Engineer: The surface in question is a strand-rich face of the DUF1659 domain-containing protein from Thermotogota, and the binder covering it is a nanobody. Residues are numbered sequentially along each chain, not by an antibody scheme.

Target sequence: MGLGSTVVNLSNAKRLQIVWDTGLVQDGEPIYYRQSIPVDSSITEQEAYDAAYNLASLTTYTISEIRLISTDSLGPID

Starting nanobody sequence: QVQLVESGGGSVQAGGSLRLSCAASGSASRIRTYGWFRQAPGKEREGVAALNAVLGTTYYADSVKGRFTVSLDNAKNTVYLQMNSLKPEDTALYYCAAVSEVLDDWMNEEDYDYWGQGTQVTVSA

Backbone model:
């Protein structure tokens, strides 16, 4: 197949990434911890954001960044 | 930013040894996790080994445990992969990867921000 084919989304997977500030320092540089969690592909941005802050209530680490990453596999209609 | 350059690849007979090097330059002092990945022809890239640069903790895929050893020379910002008892199944393009965070799952290649170009390892029967 190639150009001119009708495309479909063959699969979609989502991951919630949280970059935690641990509050610790090594060699004058902060230590960050990246957590990457596979999540349901139907999760909304608001649900992902709220989930991250619910996790934050269970730890002394603080949130530095939240990402919702979607990976789509595309291909032609069989 | 960080640049990674692998070296030490080559051809060896089964049972032999090779030592791969990965020299990190640029903002290398901020690196907290190093990883080694490999990709054999026709296969997906897979995690081989990793090192937590904060605690010195090492991690290995089951297929290489006891045969491969990862280490770090902080003074040279160079990570090594010592590969002993090599098998034809170890034939692959080996990549060094790095990121400025400690990782919850060292095998997730999408968590690594910096990648080398790879060095070929070929193990003949």
């Amino acid at each position: 197949m190639g150009l001119g084919s009708t495309v479909v989304n063959l699969s979609n997977a989502k991951r919630l990434q949280i970059v935690w500030d641990t509050g610790l320092v090594q060699d004058g540089e902060p230590i960050y911890y990246r957590q990457s969690i596979p999540v349901d592909s139907s999760i909304t941005e608001q649900e992902a954001y709220d989930a991250a802050y619910n996790l934050a209530s269970l730890t002394t680490y603080t949130i530095s960044e939240i990402r919702l990453i979607s990976t789509d596999s595309l291909g032609p209609i069989d | 930013q960080v640049q990674l350059v692998e070296s030490g690849g080559g051809s060896v007979q089964a049972g032999g040894s090779l030592r791969l090097s990965c020299a990190a330059s640029g903002s290398a002092s901020r690196i907290r996790t190093y990883g080694w990945f490999r990709q054999a022809p026709g296969k997906e890239r897979e995690g081989v080994a990793a090192l937590n640069a904060v605690l010195g903790t090492t991690y290995y895929a089951d297929s290489v445990k006891g045969r491969f050893t990862v280490s770090l020379d902080n003074a040279k910002n160079t990570v090594y992969l010592q590969m002993n008892s090599l098998k034809p199944e170890d034939t692959a393009l080996y990549y060094c990867a790095a990121v400025s965070e400690v990782l919850d799952d060292w095998m997730n290649e999408e968590d690594y921000d910096y990648w080398g170009q790879g060095t070929q390892v070929t193990v003949s029967a």

What does the nanobody meet there?

Analyst: A mostly polar strand surface, with target Glu29, Pro30 and Ile31 at one end, Tyr32 through Ser36 in the middle, and Arg15 and Gln17 alongside. In CDR1, binder Arg30 forms a salt bridge with target Glu29, and binder Arg32 hydrogen-bonds to the backbone of target Gln26, Glu29 and Pro30. In CDR2, binder Val54 touches target Ile31. CDR3 does most of the rest: the backbones of binder Val102 and Asp104 pair with the target strand, while binder Glu101 and Asp113 form salt bridges with target Arg34. All of this, including every ranking that follows, comes from computation; nothing has been measured at the bench.

Engineer: Start in CDR3, with Glu101Ala plus Asp104Glu.

Analyst: This variant is a better predicted binder than the start, and both substitutions are carried forward. Ala101 keeps only a contact with target Tyr32, giving up the salt bridge with target Arg34. Glu104 still packs against target Tyr33 and Gln35 and keeps its backbone pairing with Arg34, but loses a hydrogen bond to the backbone of Ser36. Binder Asp111 gains one to Ser36. The contacts mostly thin out, so they don't explain the gain, and the pair can't be separated.

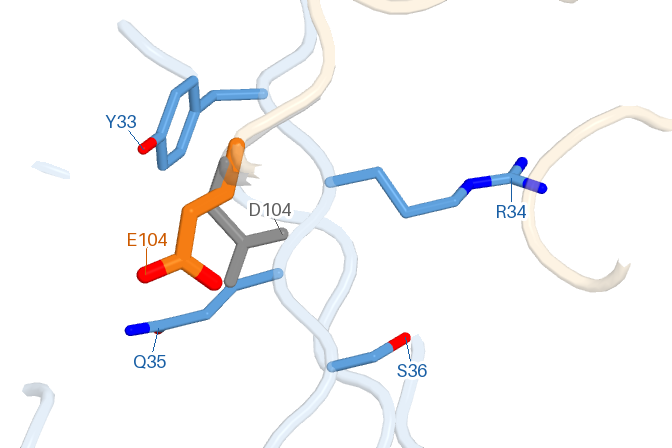
Asp104Glu in close-up, with the old side chain gray, the new one orange and target residues Tyr33, Arg34, Gln35 and Ser36 blue. Throughout, dashed lines are the polar contacts of just the one model drawn; the description keeps to bonds found in a majority of the models.

Engineer: Next, Asp111Glu, also in CDR3.

Analyst: It is a poorer predicted binder, so Asp111 stays. The listed contacts are identical: hydrogen bonds to target Gln17 and Ser36, plus a backbone hydrogen bond and packing at target Arg34. They give no explanation; the longer side chain may simply fit less comfortably.

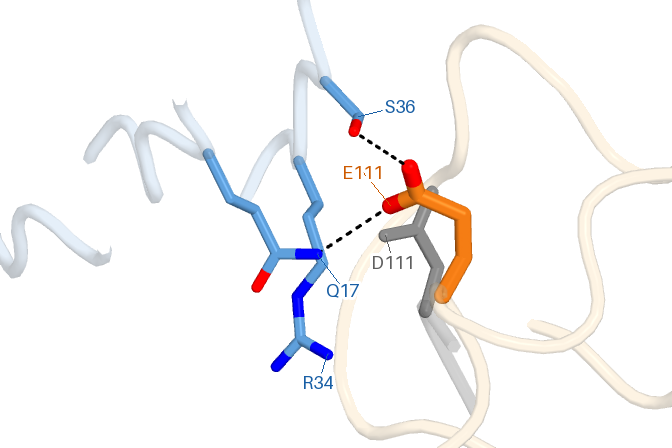
Asp111Glu in close-up, with target residues Gln17, Arg34 and Ser36.

Engineer: Moving to CDR2, what about Val54Ile?

Analyst: The substitution is predicted to destabilize the complex, and Val54 is kept. Ile54 still touches target Ile31 and adds target Gln26, yet binder Arg32 loses its hydrogen bond to the backbone of Pro30. The added bulk probably costs more nearby than its extra contact returns.

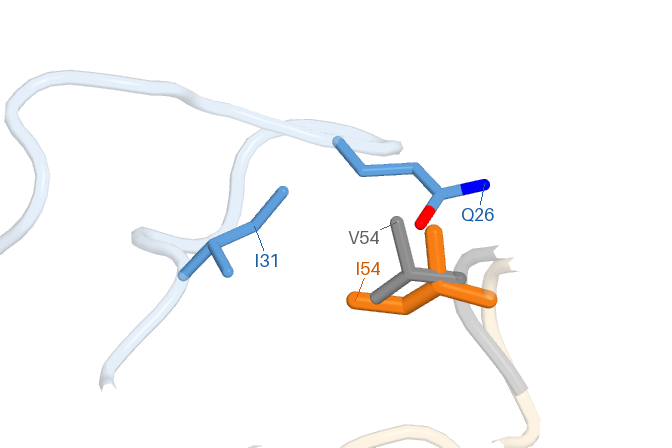
Val54Ile in close-up, with target residues Gln26 and Ile31.

Engineer: Back to CDR3 for Val102Ser plus Glu104Tyr.

Analyst: The complex is predicted to be strongly destabilized, and neither substitution is kept. In the best design so far, Val102 packs on target Tyr33 and pairs through its backbone with Tyr32 and Arg34, next to Glu104's own backbone pairing. In this variant, the model can't place either new residue with confidence. Ser102 is smaller and more polar than valine, and Tyr104 swaps a charge for an aromatic ring; which does the harm is unresolved.

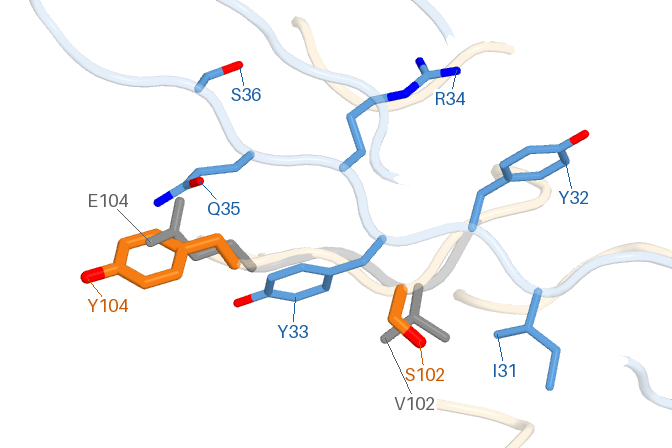
Val102Ser plus Glu104Tyr in close-up, with target residues Ile31 through Ser36.

Engineer: And Val54Leu?

Analyst: Another poorer predicted binder, so valine remains. Leu54 reaches target Gln26 as well as Ile31, while binder Arg32 loses its hydrogen bonds to the backbone of both Glu29 and Pro30. As with isoleucine, a larger side chain appears to be poorly tolerated beside that arginine.

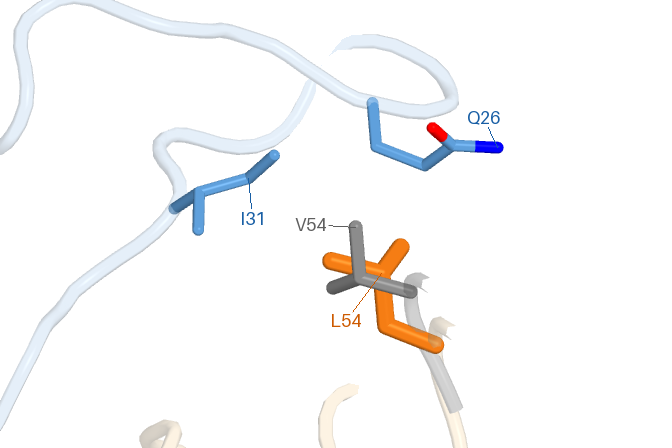
Val54Leu in close-up, with target residues Gln26 and Ile31.

Engineer: Try Ser100Gly, near the start of CDR3.

Analyst: The prediction is essentially unchanged, and Ser100 stays. Serine and glycine alike make only marginal contact with target Tyr32, so there is little side-chain interaction to lose.

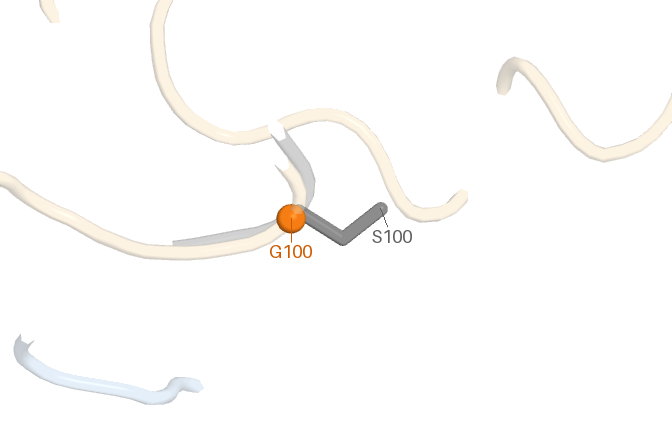
Ser100Gly in close-up, with no target residue near enough to be drawn.

Engineer: Now Val54Ile plus Glu104Phe.

Analyst: This pair is predicted to destabilize the complex severely, and the best design so far stands. Ile54 again adds target Gln26. Phe104 keeps the contacts with target Tyr33 and Gln35 and the backbone pairing with Arg34, and even adds target Trp20. Val54Ile alone is also unfavorable, but by less, which suggests that Phe104 contributes to the damage. Trading a charged side chain for an aromatic one is a plausible cause.

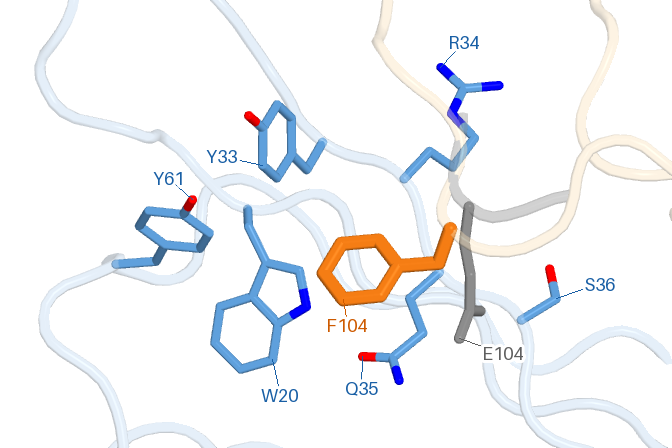
Glu104Phe in close-up, with target residues Trp20, Tyr33, Arg34, Gln35, Ser36 and Tyr61.

Engineer: Consider Ala101Val plus Asn108Leu, both in CDR3.

Analyst: Together they make a poorer predicted binder, and neither is retained. Val101 adds target Arg34 to its contact with Tyr32, and binder Glu104 gains a hydrogen bond to target Gln35. Position 108 stays at the fringe, near target Arg15 and Ser36. Against that, binder Arg32 loses its hydrogen bonds to the backbone of Glu29 and Pro30, which may account for the result. The blame can't be divided between the two.

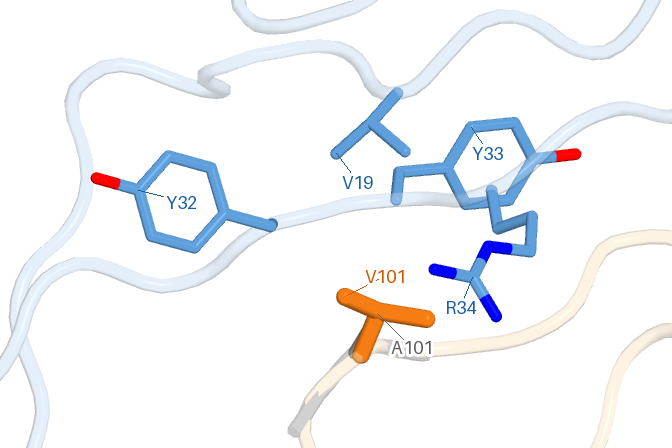
Ala101Val in close-up, with target residues Val19, Tyr32, Tyr33 and Arg34.

Engineer: What of Arg32Ile in CDR1 plus Glu104Met in CDR3?

Analyst: A large predicted destabilization follows, so Arg32 and Glu104 both stay. Arg32 normally hydrogen-bonds to the backbone of target Gln26, Glu29 and Pro30, something isoleucine's hydrocarbon side chain can't do. Neither new residue is placed confidently, and the two effects remain tangled.

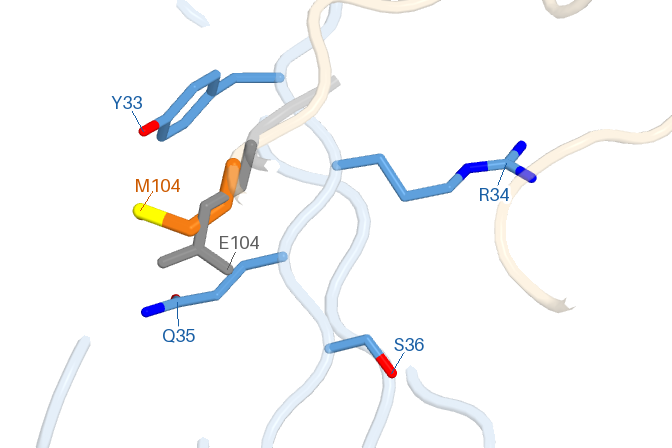
Glu104Met in close-up, with target residues Tyr33, Arg34, Gln35 and Ser36.

Engineer: Then Ala101Met plus Glu104Asp.

Analyst: No meaningful change is predicted, and the best design so far is left as it is. Met101 spreads over target Val19, Tyr32 and Arg34. Asp104 regains a hydrogen bond to the backbone of Ser36, but binder Asp111 loses its own to Ser36. Those gains and losses may offset each other.

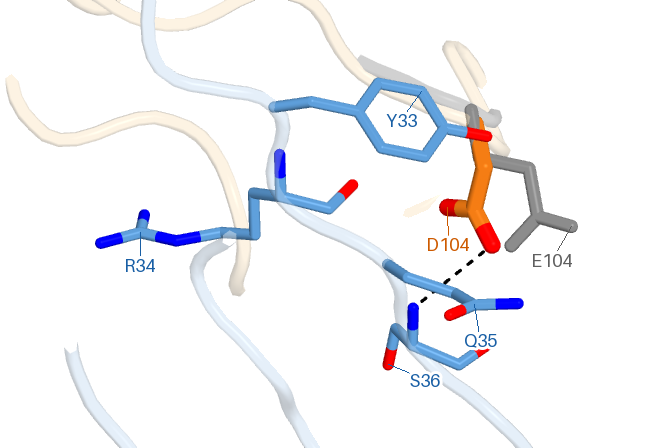
Glu104Asp in close-up, with target residues Tyr33, Arg34, Gln35 and Ser36.

Engineer: Next comes Asn108Leu plus Glu110Leu, farther along CDR3.

Analyst: The pair is predicted to stabilize the complex, and both leucines are carried forward. Leu108 now packs on target Arg15, where Asn108 has only marginal contact. Glu110 gives up a salt bridge with that same arginine, leaving Leu110 at the edge of Arg15, Gln17 and Ile69. Binder Glu104 also gains a hydrogen bond to target Gln35. Greasy contact with the arginine's long side chain may repay the lost charge pairing, but the leucines' separate shares are unknown.

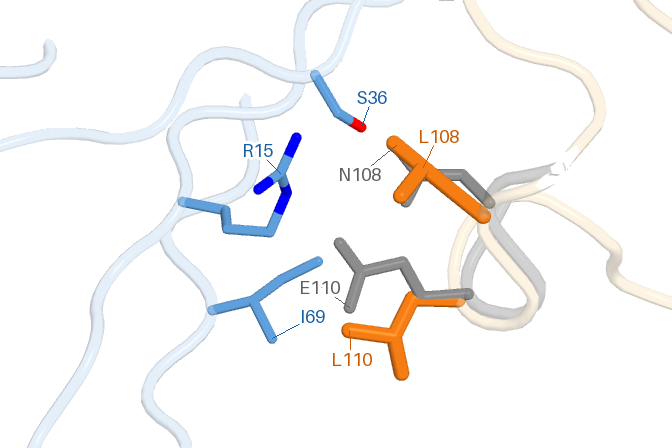
Asn108Leu plus Glu110Leu in close-up, with target residues Arg15, Ser36 and Ile69.

Engineer: On that background, Glu104Leu?

Analyst: It is a poorer predicted binder, so Glu104 stays. Leu104 retains the packing on target Tyr33 and Gln35 and the backbone pairing with Arg34, but loses the side-chain hydrogen bond to Gln35. A nonpolar side chain can't replace that bond, which is the likeliest reason.

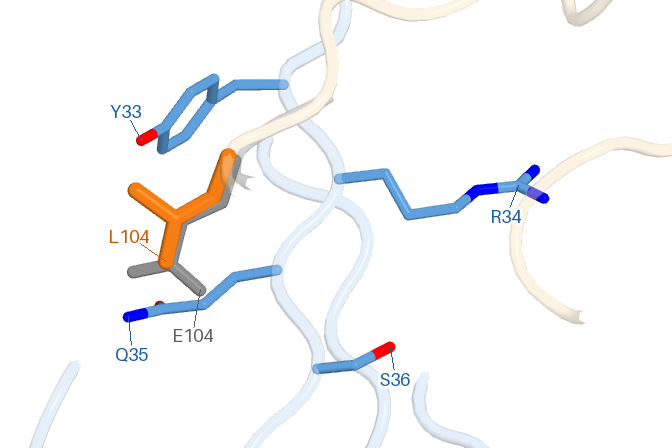
Glu104Leu in close-up, with target residues Tyr33, Arg34, Gln35 and Ser36.

Engineer: How about Val54Thr plus Leu110Tyr?

Analyst: The complex is predicted to be less stable, and both changes are dropped. Thr54 hydrogen-bonds to target Gln26 but leaves Ile31, while Tyr110 stays peripheral, near Gln17, Ile69 and Thr71. Binder Arg32 again loses its hydrogen bonds to the backbone of Glu29 and Pro30, a probable part of the cost. The two substitutions aren't separated.

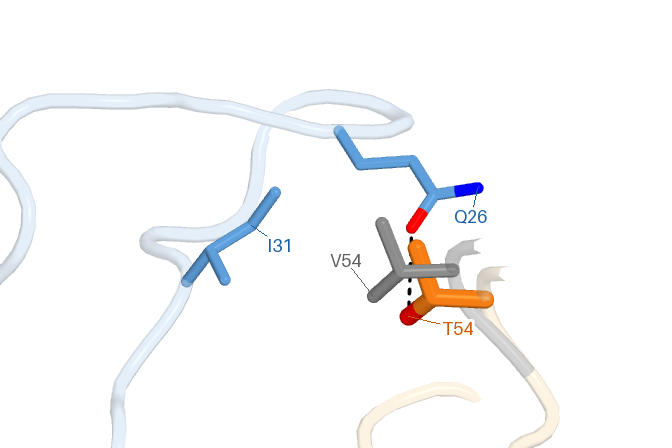
Val54Thr in close-up, with target residues Gln26 and Ile31.

Engineer: Ser100Glu plus Leu103Tyr is next.

Analyst: This one is predicted to be far worse, and neither is kept. Glu100 stays marginal to target Tyr32, while Tyr103 loses most of leucine's packing on target Arg34. Nearby, binder Glu104 loses its backbone pairing with Arg34 and its contacts with Gln35. The pair seems to disturb the strand pairing, though the culprit is unclear.

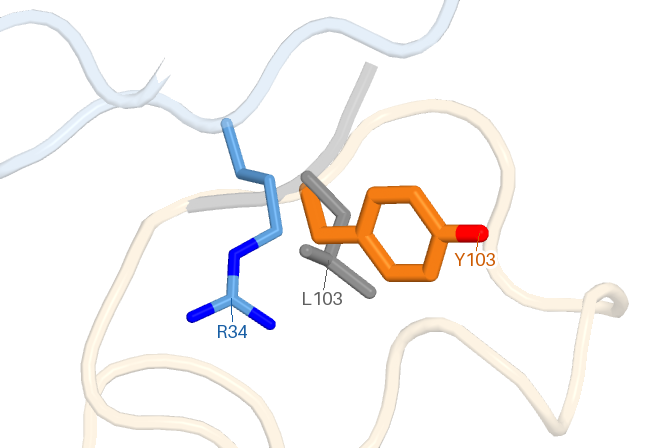
Leu103Tyr in close-up, with target residue Arg34.

Engineer: And Asp111Tyr?

Analyst: A strong destabilization is predicted, so aspartate stays. Tyr111 makes more contacts, spreading over target Gln17, Arg34, Gln35 and Ser36, yet loses the hydrogen bond to Gln17. It also removes a negative charge beside Arg34, a likely penalty that the added packing doesn't cover.

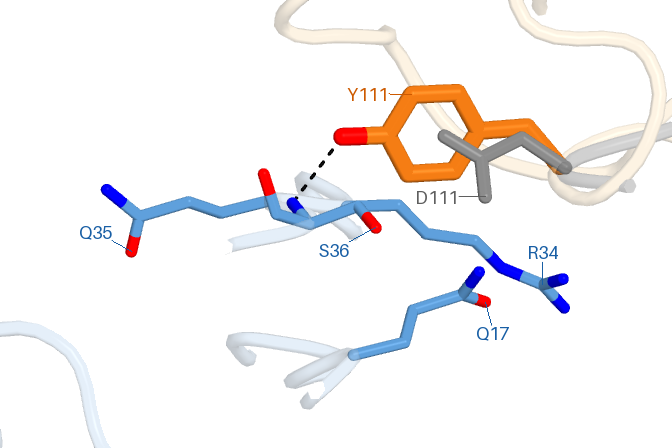
Asp111Tyr in close-up, with target residues Gln17, Arg34, Gln35 and Ser36.

Engineer: At the start of CDR3, Val99Asp.

Analyst: It is a better predicted binder, and Asp99 is carried forward. Val99 has only slight contact with target Arg34; Asp99 forms a salt bridge with it. Binder Ala101 also gains contact with Tyr33 and Arg34, though Glu104 loses its hydrogen bond to Gln35. Opposite charges meeting is the natural explanation.

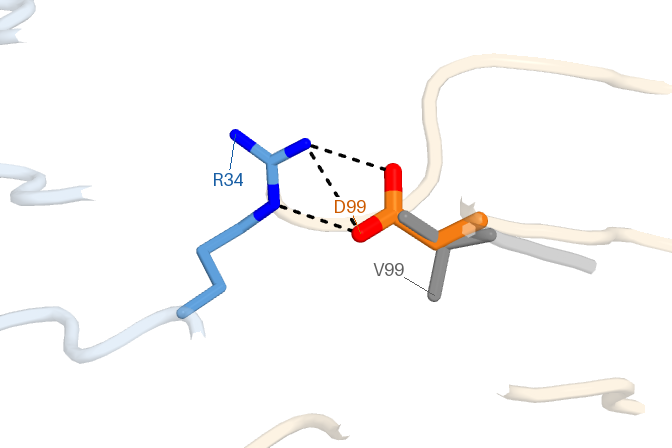
Val99Asp in close-up, with target residue Arg34.

Engineer: Finally for position 104, Glu104Gln?

Analyst: The predicted binding is about the same, and Glu104 is retained. Gln104 keeps the packing and backbone pairing and adds a hydrogen bond to the backbone of Ser36. Similar size and polarity probably make the two interchangeable here.

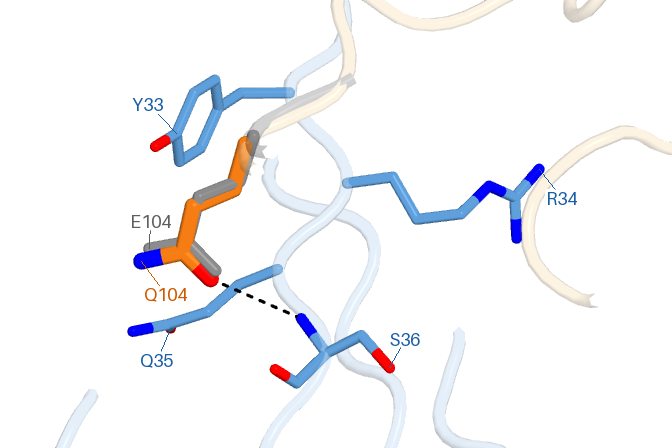
Glu104Gln in close-up, with target residues Tyr33, Arg34, Gln35 and Ser36.

Engineer: So which design comes out on top overall?

Analyst: The one carrying Val99Asp, Glu101Ala, Asp104Glu, Asn108Leu and Glu110Leu. It is predicted to bind far better than the start, though its modelled interface is only moderately confident.

Final nanobody sequence: QVQLVESGGGSVQAGGSLRLSCAASGSASRIRTYGWFRQAPGKEREGVAALNAVLGTTYYADSVKGRFTVSLDNAKNTVYLQMNSLKPEDTALYYCAADSAVLEDWMLELDYDYWGQGTQVTVSA

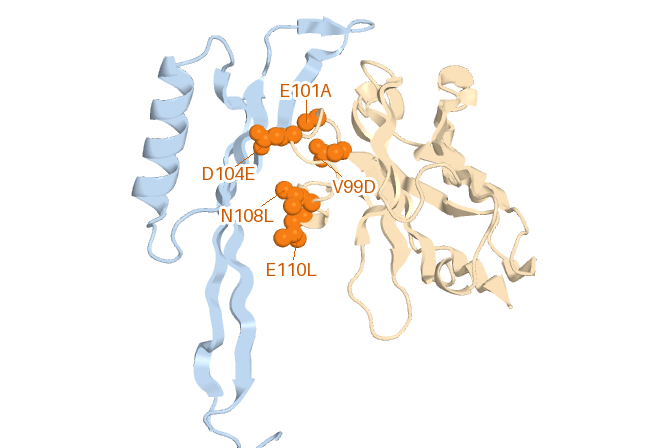
The whole final complex, with the target pale blue, the binder pale orange and the side chains that differ from the start as orange spheres.

Engineer: What does this target want from a binder?

Analyst: The predictions favor acidic side chains around target Arg34. Asp99 helps on its own, and aspartate at 111 outranks both glutamate and tyrosine. Asp113 also pairs with Arg34, though no alternative is tried there. More acid isn't automatically better, since the design improves when Glu101 becomes alanine alongside Asp104Glu.

At 104, the predictions favor a polar side chain: glutamate and glutamine rank alike, as does aspartate when paired with Ala101Met. Leucine alone is worse, and the variants with phenylalanine, tyrosine or methionine fare much worse, always with a second change present. Near target Arg15, leucines at 108 and 110 are favored as a pair.

At 54, valine is the safe choice: isoleucine and leucine are each worse alone, and threonine is worse in company. Keeping Arg32, Val102 and Leu103 also looks prudent, although each is replaced only alongside another substitution. Position 100 tolerates serine or glycine. Above all, avoid judging by contact alone: Ile54 and Tyr111 both touch more of the target and still rank lower.